# Designing a nanobody against the YwqK family antitoxin of *Pedobacter frigiditerrae*

The target is a YwqK family antitoxin from a toxin-antitoxin system of *Pedobacter frigiditerrae*.

Target sequence: MLKYSFYIFLLITLFVLQACKHEKSDYLKIIKNVPVNHVNADSWDFKNVADTIYYKDKRFSGIQFALYPSGDTAFIKPCYAGLQEGISKTWYPNKQLADERLYISGKKEGVHKGWWPDGKLKFTYEFDNDEFNGVIKEWYNTGNPFKEFHMVKGYEEGSQKMWWINGKTKANYIIKNGRRYGLLGTKNCINVADSVFISR

Starting nanobody, numbered sequentially like the target: QVQLVESGGALVQPGGSLRLSCAASGFGGVMLIMRWYRQAPGKEREWVAGMKYTKGEKSYEDSVKGRFTISRDDARNTVYLQMNSLKPEDTAVYYCNVRGFPDYWGQGTQVTVSS

Folding the sequences together gives this model.
């Protein structure tokens, strides 16, 4: 009896570990091979039709980029068949990375990050198919926390926290099944039907 | 936030001239191309002229080449459209546009060419 329970436990453990490792590699498997041809975004031959990028009347595949007047890179935007594909990056004029975003077939996916001009973290977002899905974190330019929201398929669900720049609690509530429970600002047990749902 | 405000639209006689202005403010992002569009009653909005932000290369729609000139004054953050030899078919609402990330539009200014 003990031997069989041990084998069953090992099999279950191995299966769970393998399932967890596949999530990150699934994004890498579905990112298309973007051609390495670089085209300046100021080219007259670019045209946007809705969210689709055309170059010389064809859906663009390649790396669209832009420069500051200094010649420094302002952004890179990998594209496949007219849609953003892979990691897009933007920079401030001081060459500090401003944000880093993942797209798959034009949809926001995975973890997106942004920074203040001095390199302090500004935000981290988690997306699934263009919708917030996971944790939203934002910081003041001082490095102090501003927001930590939990999101499921574009809606608040679970713990939602905000702080003033001095670190005092601004909001601390829970969304469960579309209902809000907890503190808003300095008051206890506020049920606020309209005021707290975050649009993206 | 970027704001674009057009001005200078008026009623003029055929053969006359106008200069449109587009005052830009709130640029914190990347600007790529400054453009003018127009929309006549019952028609789709059409591109008229453009100028690249970094190097100033200009391009014009065929029907306005030689008559219209796009220019800018960086000190005033203003884009101009000088329109000469105006024709009744130039009658439209003229829109300023900045292609950036994203595109930005003004509210438009009316140009009427009629005798």
């Amino acid at each position: 009896m003990l031997k069989y329970s041990f084998y069953i436990f090992l099999l279950i453990t191995l299966f769970v570990l393998q399932a967890c490792k596949h999530e990150k590699s699934d994004y890498l498997k579905i990112i298309k091979n973007v051609p390495v041809n670089h085209v300046n975004a100021d080219s007259w031959d670019f045209k946007n039709v809705a969210d689709t990028i055309y170059y010389k009347d064809k859906r663009f595949s390649g790396i669209q980029f832009a420069l500051y007047p200094s010649g420094d890179t302002a952004f890179i935007k990998p594209c496949y068949a007219g849609l953003q594909e892979g990691i897009s990056k933007t920079w401030y004029p001081n060459k500090q990375l401003a944000d880093e975003r993942l797209y798959i077939s034009g949809k926001k996916e995975g973890v997106h990050k942004g920074w203040w001009p001095d390199g302090k973290l500004k935000f981290t977002y988690e997306f699934d198919n263009d919708e917030f899905n996971g944790v939203i974190k934002e910081w003041y330019n001082t490095g102090n926390p501003f927001k930590e929201f939990h999101m499921v398929k574009g809606y608040e669900e679970g713990s939602q926290k905000m702080w003033w720049i001095n670190g005092k609690t601004k909001a601390n509530y829970i969304i469960k099944n579309g209902r809000r429970y907890g503190l808003l600002g300095t008051k206890n047990c506020i049920n606020v039907a309209d005021s707290v749902f975050i649009s993206r | 936030q970027v704001q674009l405000v057009e001005s200078g639209g008026a009623l003029v006689q055929p053969g006359g001239s106008l200069r449109l202005s587009c005052a830009a403010s709130g640029f914190g992002g990347v600007m790529l191309i400054m453009r003018w569009y127009r929309q006549a009653p019952g028609k789709e909005r059409e591109w008229v002229a453009g100028m690249k932000y970094t190097k100033g290369e200009k391009s014009y729609e065929d029907s306005v080449k030689g008559r219209f000139t796009i220019s800018r004054d960086d000190a005033r953050n203003t884009v101009y459209l000088q329109m000469n030899s105006l024709k009744p078919e130039d009658t439209a609402v003229y829109y300023c546009n900045v292609r950036g990330f994203p595109d930005y539009w003004g509210q438009g200014t009316q140009v009427t060419v009629s005798s």

The structures and the outcomes here are all computed, not measured: each effect comes from comparing how a structure prediction model scores the interfaces.

## K52->R

K52 sits in CDR2 of the nanobody. Does swapping this lysine for arginine, another positively charged residue, improve the starting design?

No: K52->R is expected to hurt, so the starting design remains the current lead. There, K52 packs against the target's D42 and W44 and forms a salt bridge with D42. For R52 the model settles on no reliable placement, so its contacts cannot be compared. Since both side chains carry a positive charge, charge alone does not seem to be enough; arginine's bulkier head group may suit this spot less well.

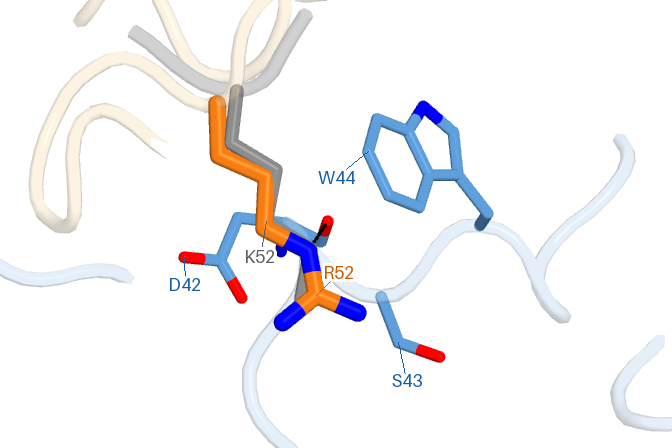
With the old side chain in gray, the new one in orange and the target in blue, this close-up shows K52->R near D42, S43 and W44. Only one of the repeated predictions is pictured each time, with dashes for its possible hydrogen bonds; the text counts only contacts that most of the models share.

## L32->P

L32 belongs to CDR1. What happens when this leucine becomes a proline?

The mutant ranks far lower than the current lead, and the mutation is dropped. L32 packs on A41 and D42 of the target, while P32 has no trustworthy modelled position. Proline is smaller than leucine and stiffens the backbone, which may disturb the loop, though without a dependable pose that stays a guess.

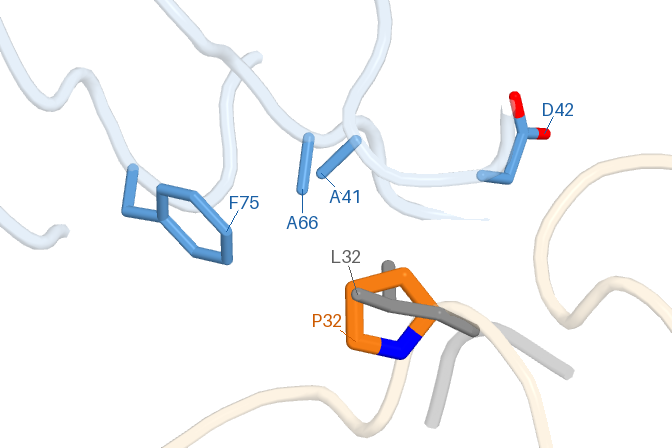
Close-up of L32->P with the target's A41, D42, A66 and F75.

## I33->Y

Next door in CDR1 is I33. Could a large aromatic residue do better here than isoleucine?

I33->Y is expected to reduce affinity strongly, and the current lead is again unchanged. I33 is a compact, greasy side chain resting on the target's D42 and W44. The model cannot place Y33 with confidence. Tyrosine is larger and carries a polar hydroxyl, so one plausible reading is that this site has little room for it.

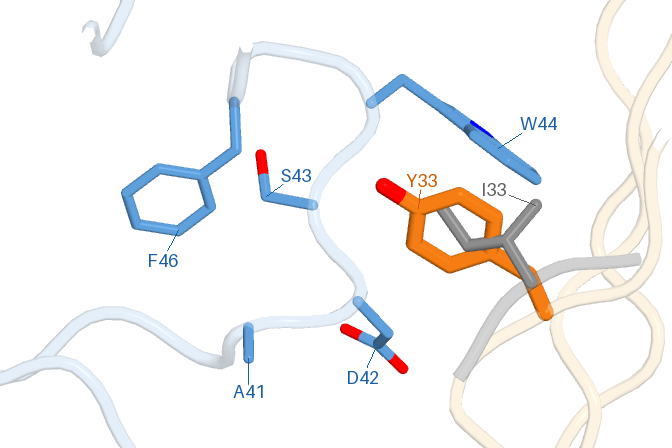
Close-up of I33->Y with the target's A41, D42, S43, W44 and F46.

## G28->T + R99->N

This mutant changes two loops at once: G28 in CDR1 becomes threonine, and R99 in CDR3 becomes asparagine. Does the pair help?

Yes, the double mutant is expected to enhance affinity, and it becomes the current lead with T28 and N99. The contacts do not explain why. R99 had hydrogen-bonded to the backbone of the target's A41, S43 and F46, and N99 makes no consistent contact in its place. Neither G28 nor T28 touches the target steadily. The gain belongs to the pair, because neither mutation has been tested alone here.

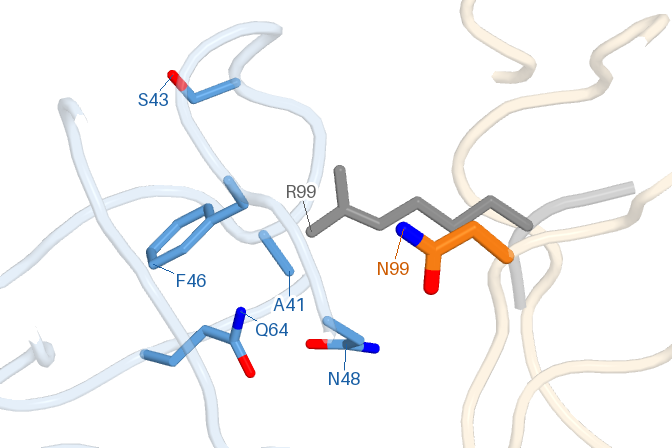
Close-up of R99->N with the target's A41, S43, F46, N48 and Q64.

## K52->R + N99->R

Suppose arginine returns at position 99 while K52 also becomes arginine. Does this beat the current lead?

It ranks far lower, and neither mutation is kept. In the current lead, K52 packs on the target's D42 and W44, pairs its charge with D42 and also hydrogen-bonds to the D42 backbone, while N99 has no lasting contact. In the mutant, neither arginine has a position the model is sure of. The result cannot be divided between the two mutations from this comparison.

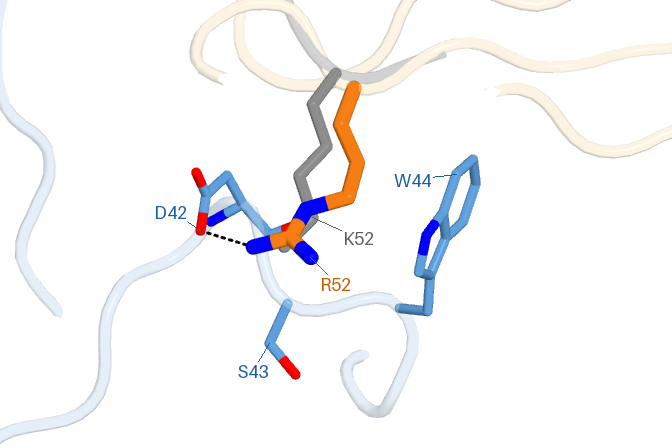
Close-up of K52->R with the target's D42, S43 and W44.

## G29->L

G29, in CDR1, has no side chain to speak of and no steady contact with the target. Would a leucine that can reach the surface be an improvement?

G29->L is expected to hurt, so G29 stays. This happens even though L29 gains packing on the target's Y92. An added greasy contact is evidently not a benefit in itself; the bulk of leucine may cost more elsewhere than it earns, but the contacts do not show where.

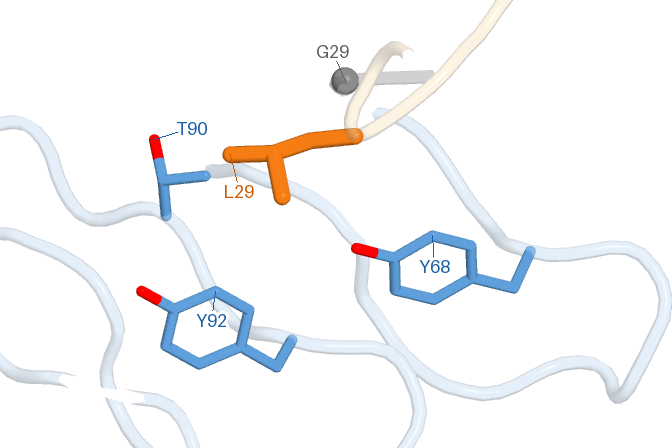
Close-up of G29->L with the target's Y68, T90 and Y92.

## K52->R alone

With N99 left in place, how does the arginine at position 52 fare by itself?

The mutant ranks far below the current lead, which does not change. K52 again gives up its packing on D42 and W44, its salt bridge with D42 and its hydrogen bond to the D42 backbone, and the model offers no dependable position for R52. This single mutation is damaging without any help from position 99. As before, the matching charge suggests that arginine's size or shape is the problem.

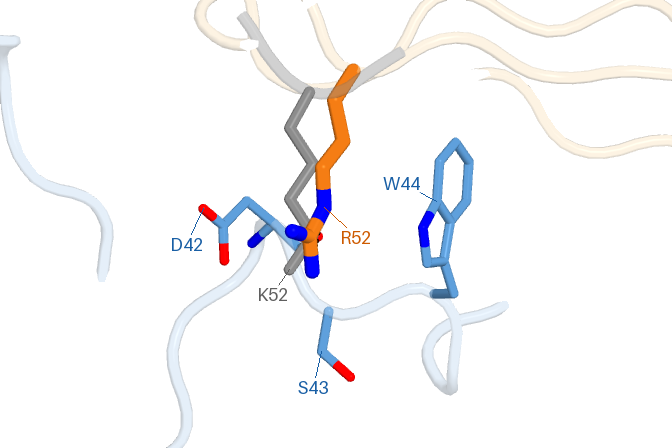
Close-up of K52->R as a single mutation, with the target's D42, S43 and W44.

## P102->N

P102 lies in CDR3 but makes no consistent contact with the target. Can replacing it with asparagine matter?

It can: P102->N is expected to help, and N102 joins T28 and N99 in the current lead. N102 does not touch the target steadily either, so any effect must be indirect. Around it, L32 now packs on the target's D42 and A66, and the backbone of F101 hydrogen-bonds to K77. In exchange, K52 loses its packing and salt bridge with D42, though not its hydrogen bond to the D42 backbone, and Y53 no longer packs on P69. Replacing a rigid proline may let the loop settle differently, but that is an inference.

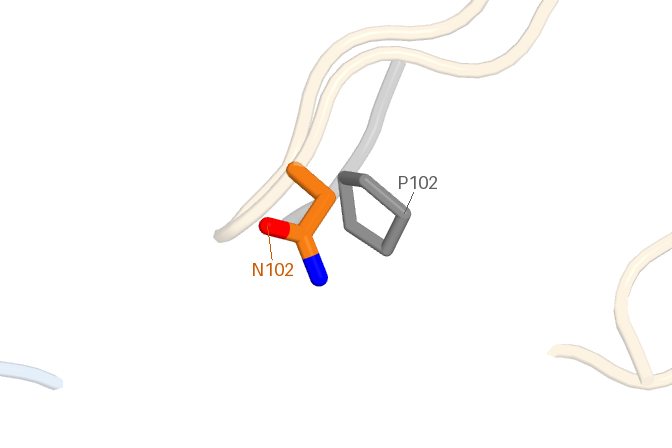
Close-up of P102->N, where no target residue is close enough to be drawn.

## G29->L with N102 in place

The lead has changed around G29. Does leucine now fit?

No, the mutant still ranks lower, and glycine is retained. L29 packs on the target's T90 and Y92, contacts that G29 lacks. K52 regains packing on D42, while L32 loses its own. Extra contact again fails to bring a predicted gain, consistent with a position that tolerates bulk poorly.

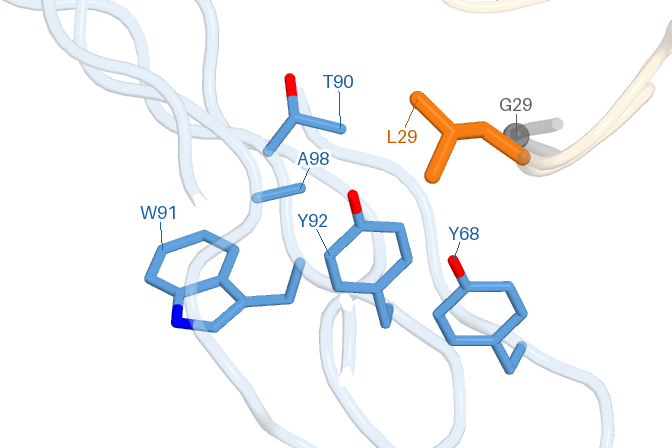
Close-up of G29->L with the target's Y68, T90, W91, Y92 and A98.

## F101->Y

F101 is an aromatic residue in CDR3. Does adding a hydroxyl, by changing it to tyrosine, alter the outcome?

Hardly: the mutant is expected to bind about as well as the current lead, so F101 is kept. F101 packs on the target's F75, K77, S88 and T90, and its backbone hydrogen-bonds to K77. Y101 keeps the backbone bond and most of the packing, loses S88 and gains a hydrogen bond to Q84. The preserved aromatic ring may account for the near-equal result.

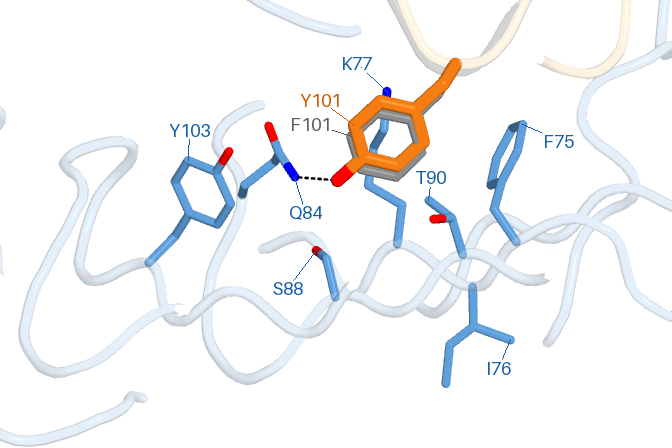
Close-up of F101->Y with the target's F75, I76, K77, Q84, S88, T90 and Y103.

## R35->I

R35, in CDR1, only grazes the target's W44 and F46. Can it be exchanged for a greasy isoleucine?

R35->I is expected to reduce affinity, and the mutation is not carried forward. I35 has no steady target contact. Nearby, the nanobody's W47 gains packing on W44 and K52 gains packing on D42, while L32 loses D42. These mixed changes do not clearly explain the drop, though losing arginine's charge and reach may contribute.

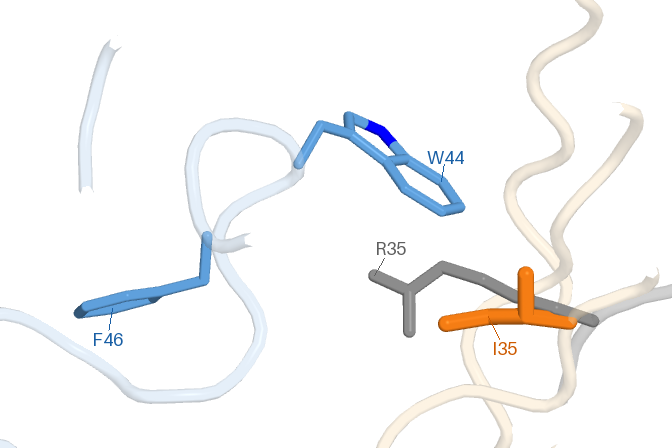
Close-up of R35->I with the target's W44 and F46.

## E57->D + F101->L

Here an acid in CDR2 is shortened and the aromatic residue in CDR3 is replaced by a greasy, ring-free one. Is the combination tolerated?

The double mutant ranks lower, leaving the current lead as it was. E57 packs on and hydrogen-bonds to the target's W44, whereas D57 just brushes it. L101 keeps packing on F75 and T90 and the backbone bond to K77, but loses its packing on K77 and S88. L32 also loses D42. The shorter acid and the missing ring could each contribute, and this mutant cannot separate them.

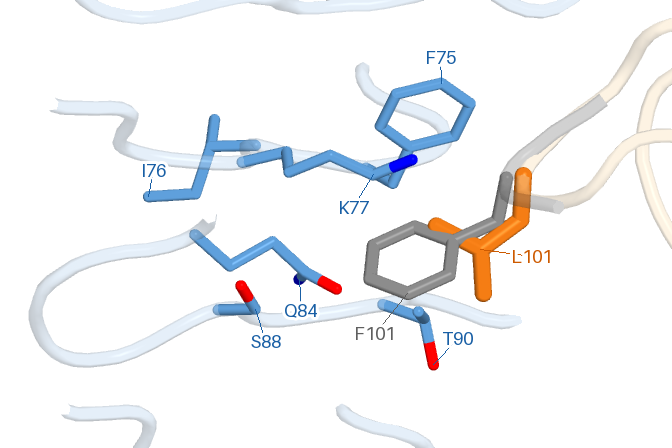
Close-up of F101->L with the target's F75, I76, K77, Q84, S88 and T90.

## K52->P

If arginine does not suit position 52, what about an uncharged, rigid proline?

K52->P is expected to hurt badly, and K52 remains. P52 still packs on the target's W44, but the hydrogen bond to the D42 backbone is gone. E57 also loses both its packing and its hydrogen bond with W44, and L32 lets go of D42. Proline has no long polar side chain to replace lysine's, which probably matters here.

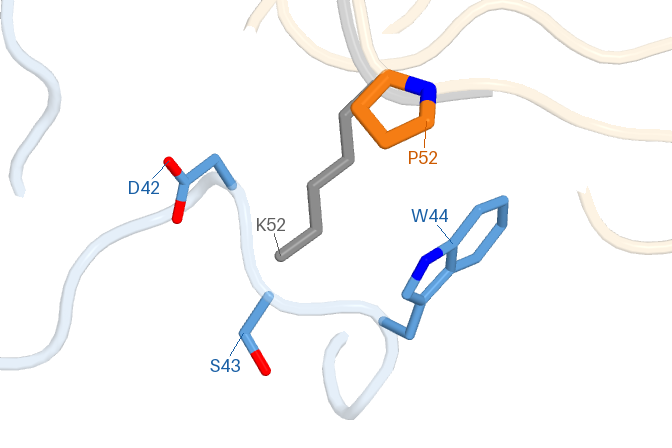
Close-up of K52->P with the target's D42, S43 and W44.

## V30->P + F101->Y

This mutant pairs the tyrosine at 101 with a proline at V30 in CDR1. Does the partner change the verdict?

There is little to choose between this mutant and the current lead, and neither mutation is adopted. P30 keeps V30's packing on the target's Y68 and A74 but loses F75. Y101 again trades S88 for a hydrogen bond to Q84, and D103 loses its hydrogen bond to N48. Both V30 and P30 are small and largely nonpolar, which may be why the swap costs so little.

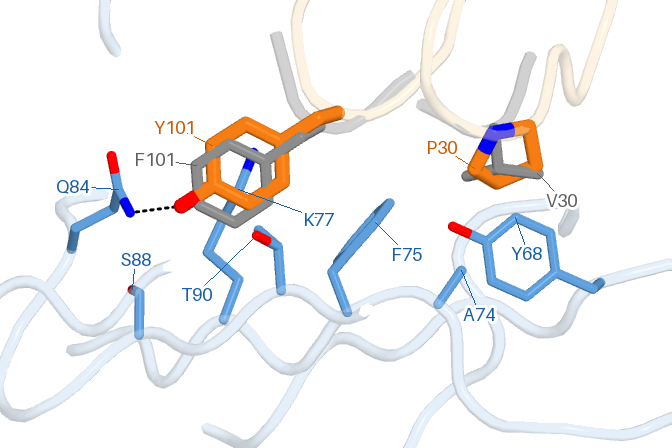
Close-up of V30->P and F101->Y with the target's Y68, A74, F75, K77, Q84, S88 and T90.

## L32->F + R35->G

Can CDR1 accept a larger greasy residue at 32 together with the loss of the arginine side chain at 35?

This combination ranks far lower, so L32 and R35 both stay. F32 still packs on the target's A41, D42 and F75 but loses A66. G35 gives up the slight touch on W44 and F46, and K52 gains packing on D42. Phenylalanine's bulk or the missing arginine might be responsible; the pair does not reveal which.

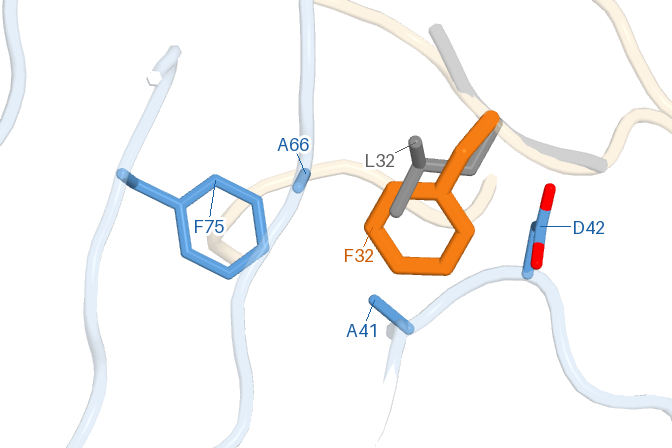
Close-up of L32->F with the target's A41, D42, A66 and F75.

## F101->P

What if position 101 loses its aromatic ring to proline?

F101->P is expected to reduce affinity severely, and F101 is kept. P101 merely skims the target's F75 and K77. The packing on S88 and T90 disappears, as does the backbone hydrogen bond to K77, and L32 loses D42. The small, ringless side chain probably cannot cover the surface that phenylalanine covers.

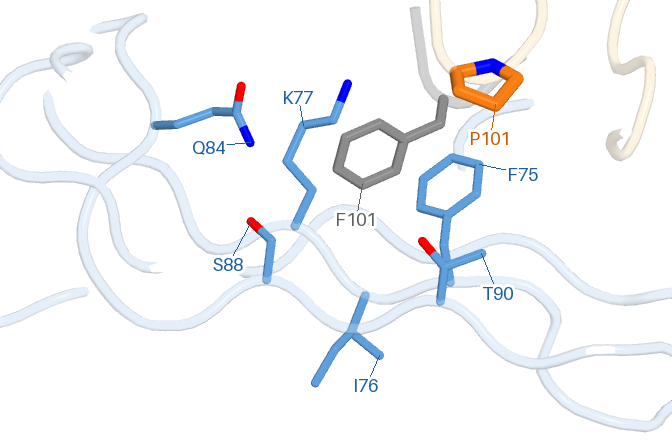
Close-up of F101->P with the target's F75, I76, K77, Q84, S88 and T90.

## N99->R

Now arginine returns to position 99 with K52 untouched and N102 present. Does it help?

It does: the mutant ranks higher and becomes the current lead. N99 only grazes the target's A41 and N48, while R99 hydrogen-bonds to the backbone of A41, S43 and F46 and packs on F46. A long, charged side chain is well suited to such polar contacts, a likely reason for the gain. L32 loses its packing on D42, so that contact appears dispensable.

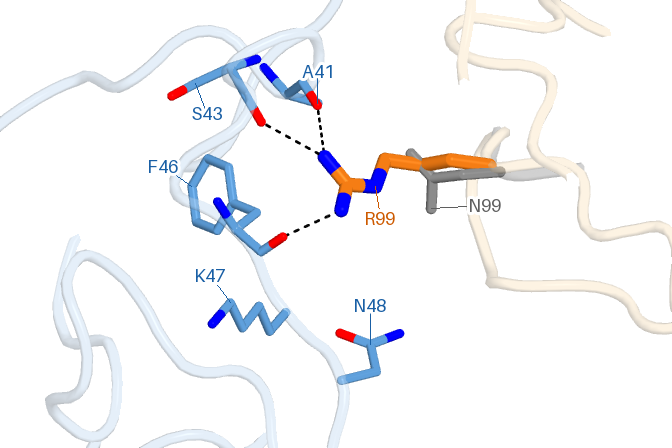
Close-up of N99->R with the target's A41, S43, F46, K47 and N48.

## The overall best

The last mutant is the best design overall, and it ranks far above the start. It differs from the starting nanobody by G28->T and P102->N, with R99 restored.

Final nanobody: QVQLVESGGALVQPGGSLRLSCAASGFTGVMLIMRWYRQAPGKEREWVAGMKYTKGEKSYEDSVKGRFTISRDDARNTVYLQMNSLKPEDTAVYYCNVRGFNDYWGQGTQVTVSS

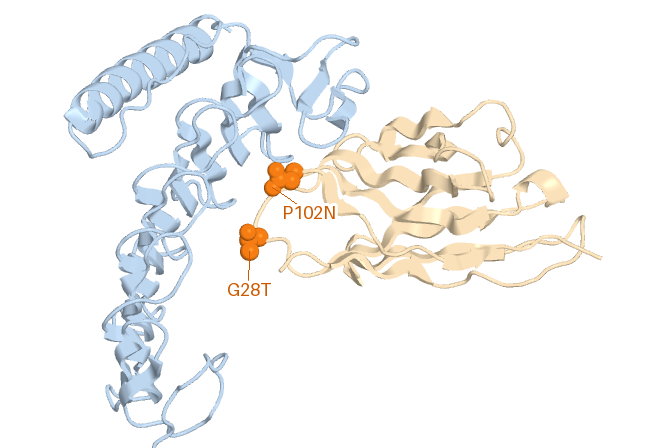
The whole final complex, with the target in pale blue, the nanobody in pale orange and the side chains that differ from the start as orange spheres.

## What this target wants from a binder

The predictions favor a nanobody that uses all three CDRs. In CDR2, keep lysine at 52, near the target's D42 and W44: arginine and proline both rank lower, so neither positive charge nor packing on W44 is sufficient alone. E57 contacts W44 too, but its shortening to aspartate was tested only alongside F101->L.

In CDR3, favor an aromatic side chain at 101, over F75, K77 and T90. Phenylalanine and tyrosine are nearly equal, proline is much worse, and leucine's penalty is shared with E57->D. Arginine at 99 is favored in the final setting for its reach to the backbone of A41, S43 and F46. Its earlier replacement by asparagine came with a gain, but together with G28->T, so the value of R99 may depend on its surroundings.

In CDR1, keep compact greasy residues at 32 and 33. Avoid proline at 32 and tyrosine at 33; phenylalanine at 32 is doubtful, having been tried only with R35->G. Position 30 seems more forgiving. Keep glycine at 29, where leucine adds contacts yet ranks lower, and arginine at 35 rather than isoleucine.

Finally, look beyond direct contact. Asparagine at 102 is favored without touching the target, and threonine at 28 came in with a favorable pair, though its own share is unknown. More contacts do not always mean a better predicted binder.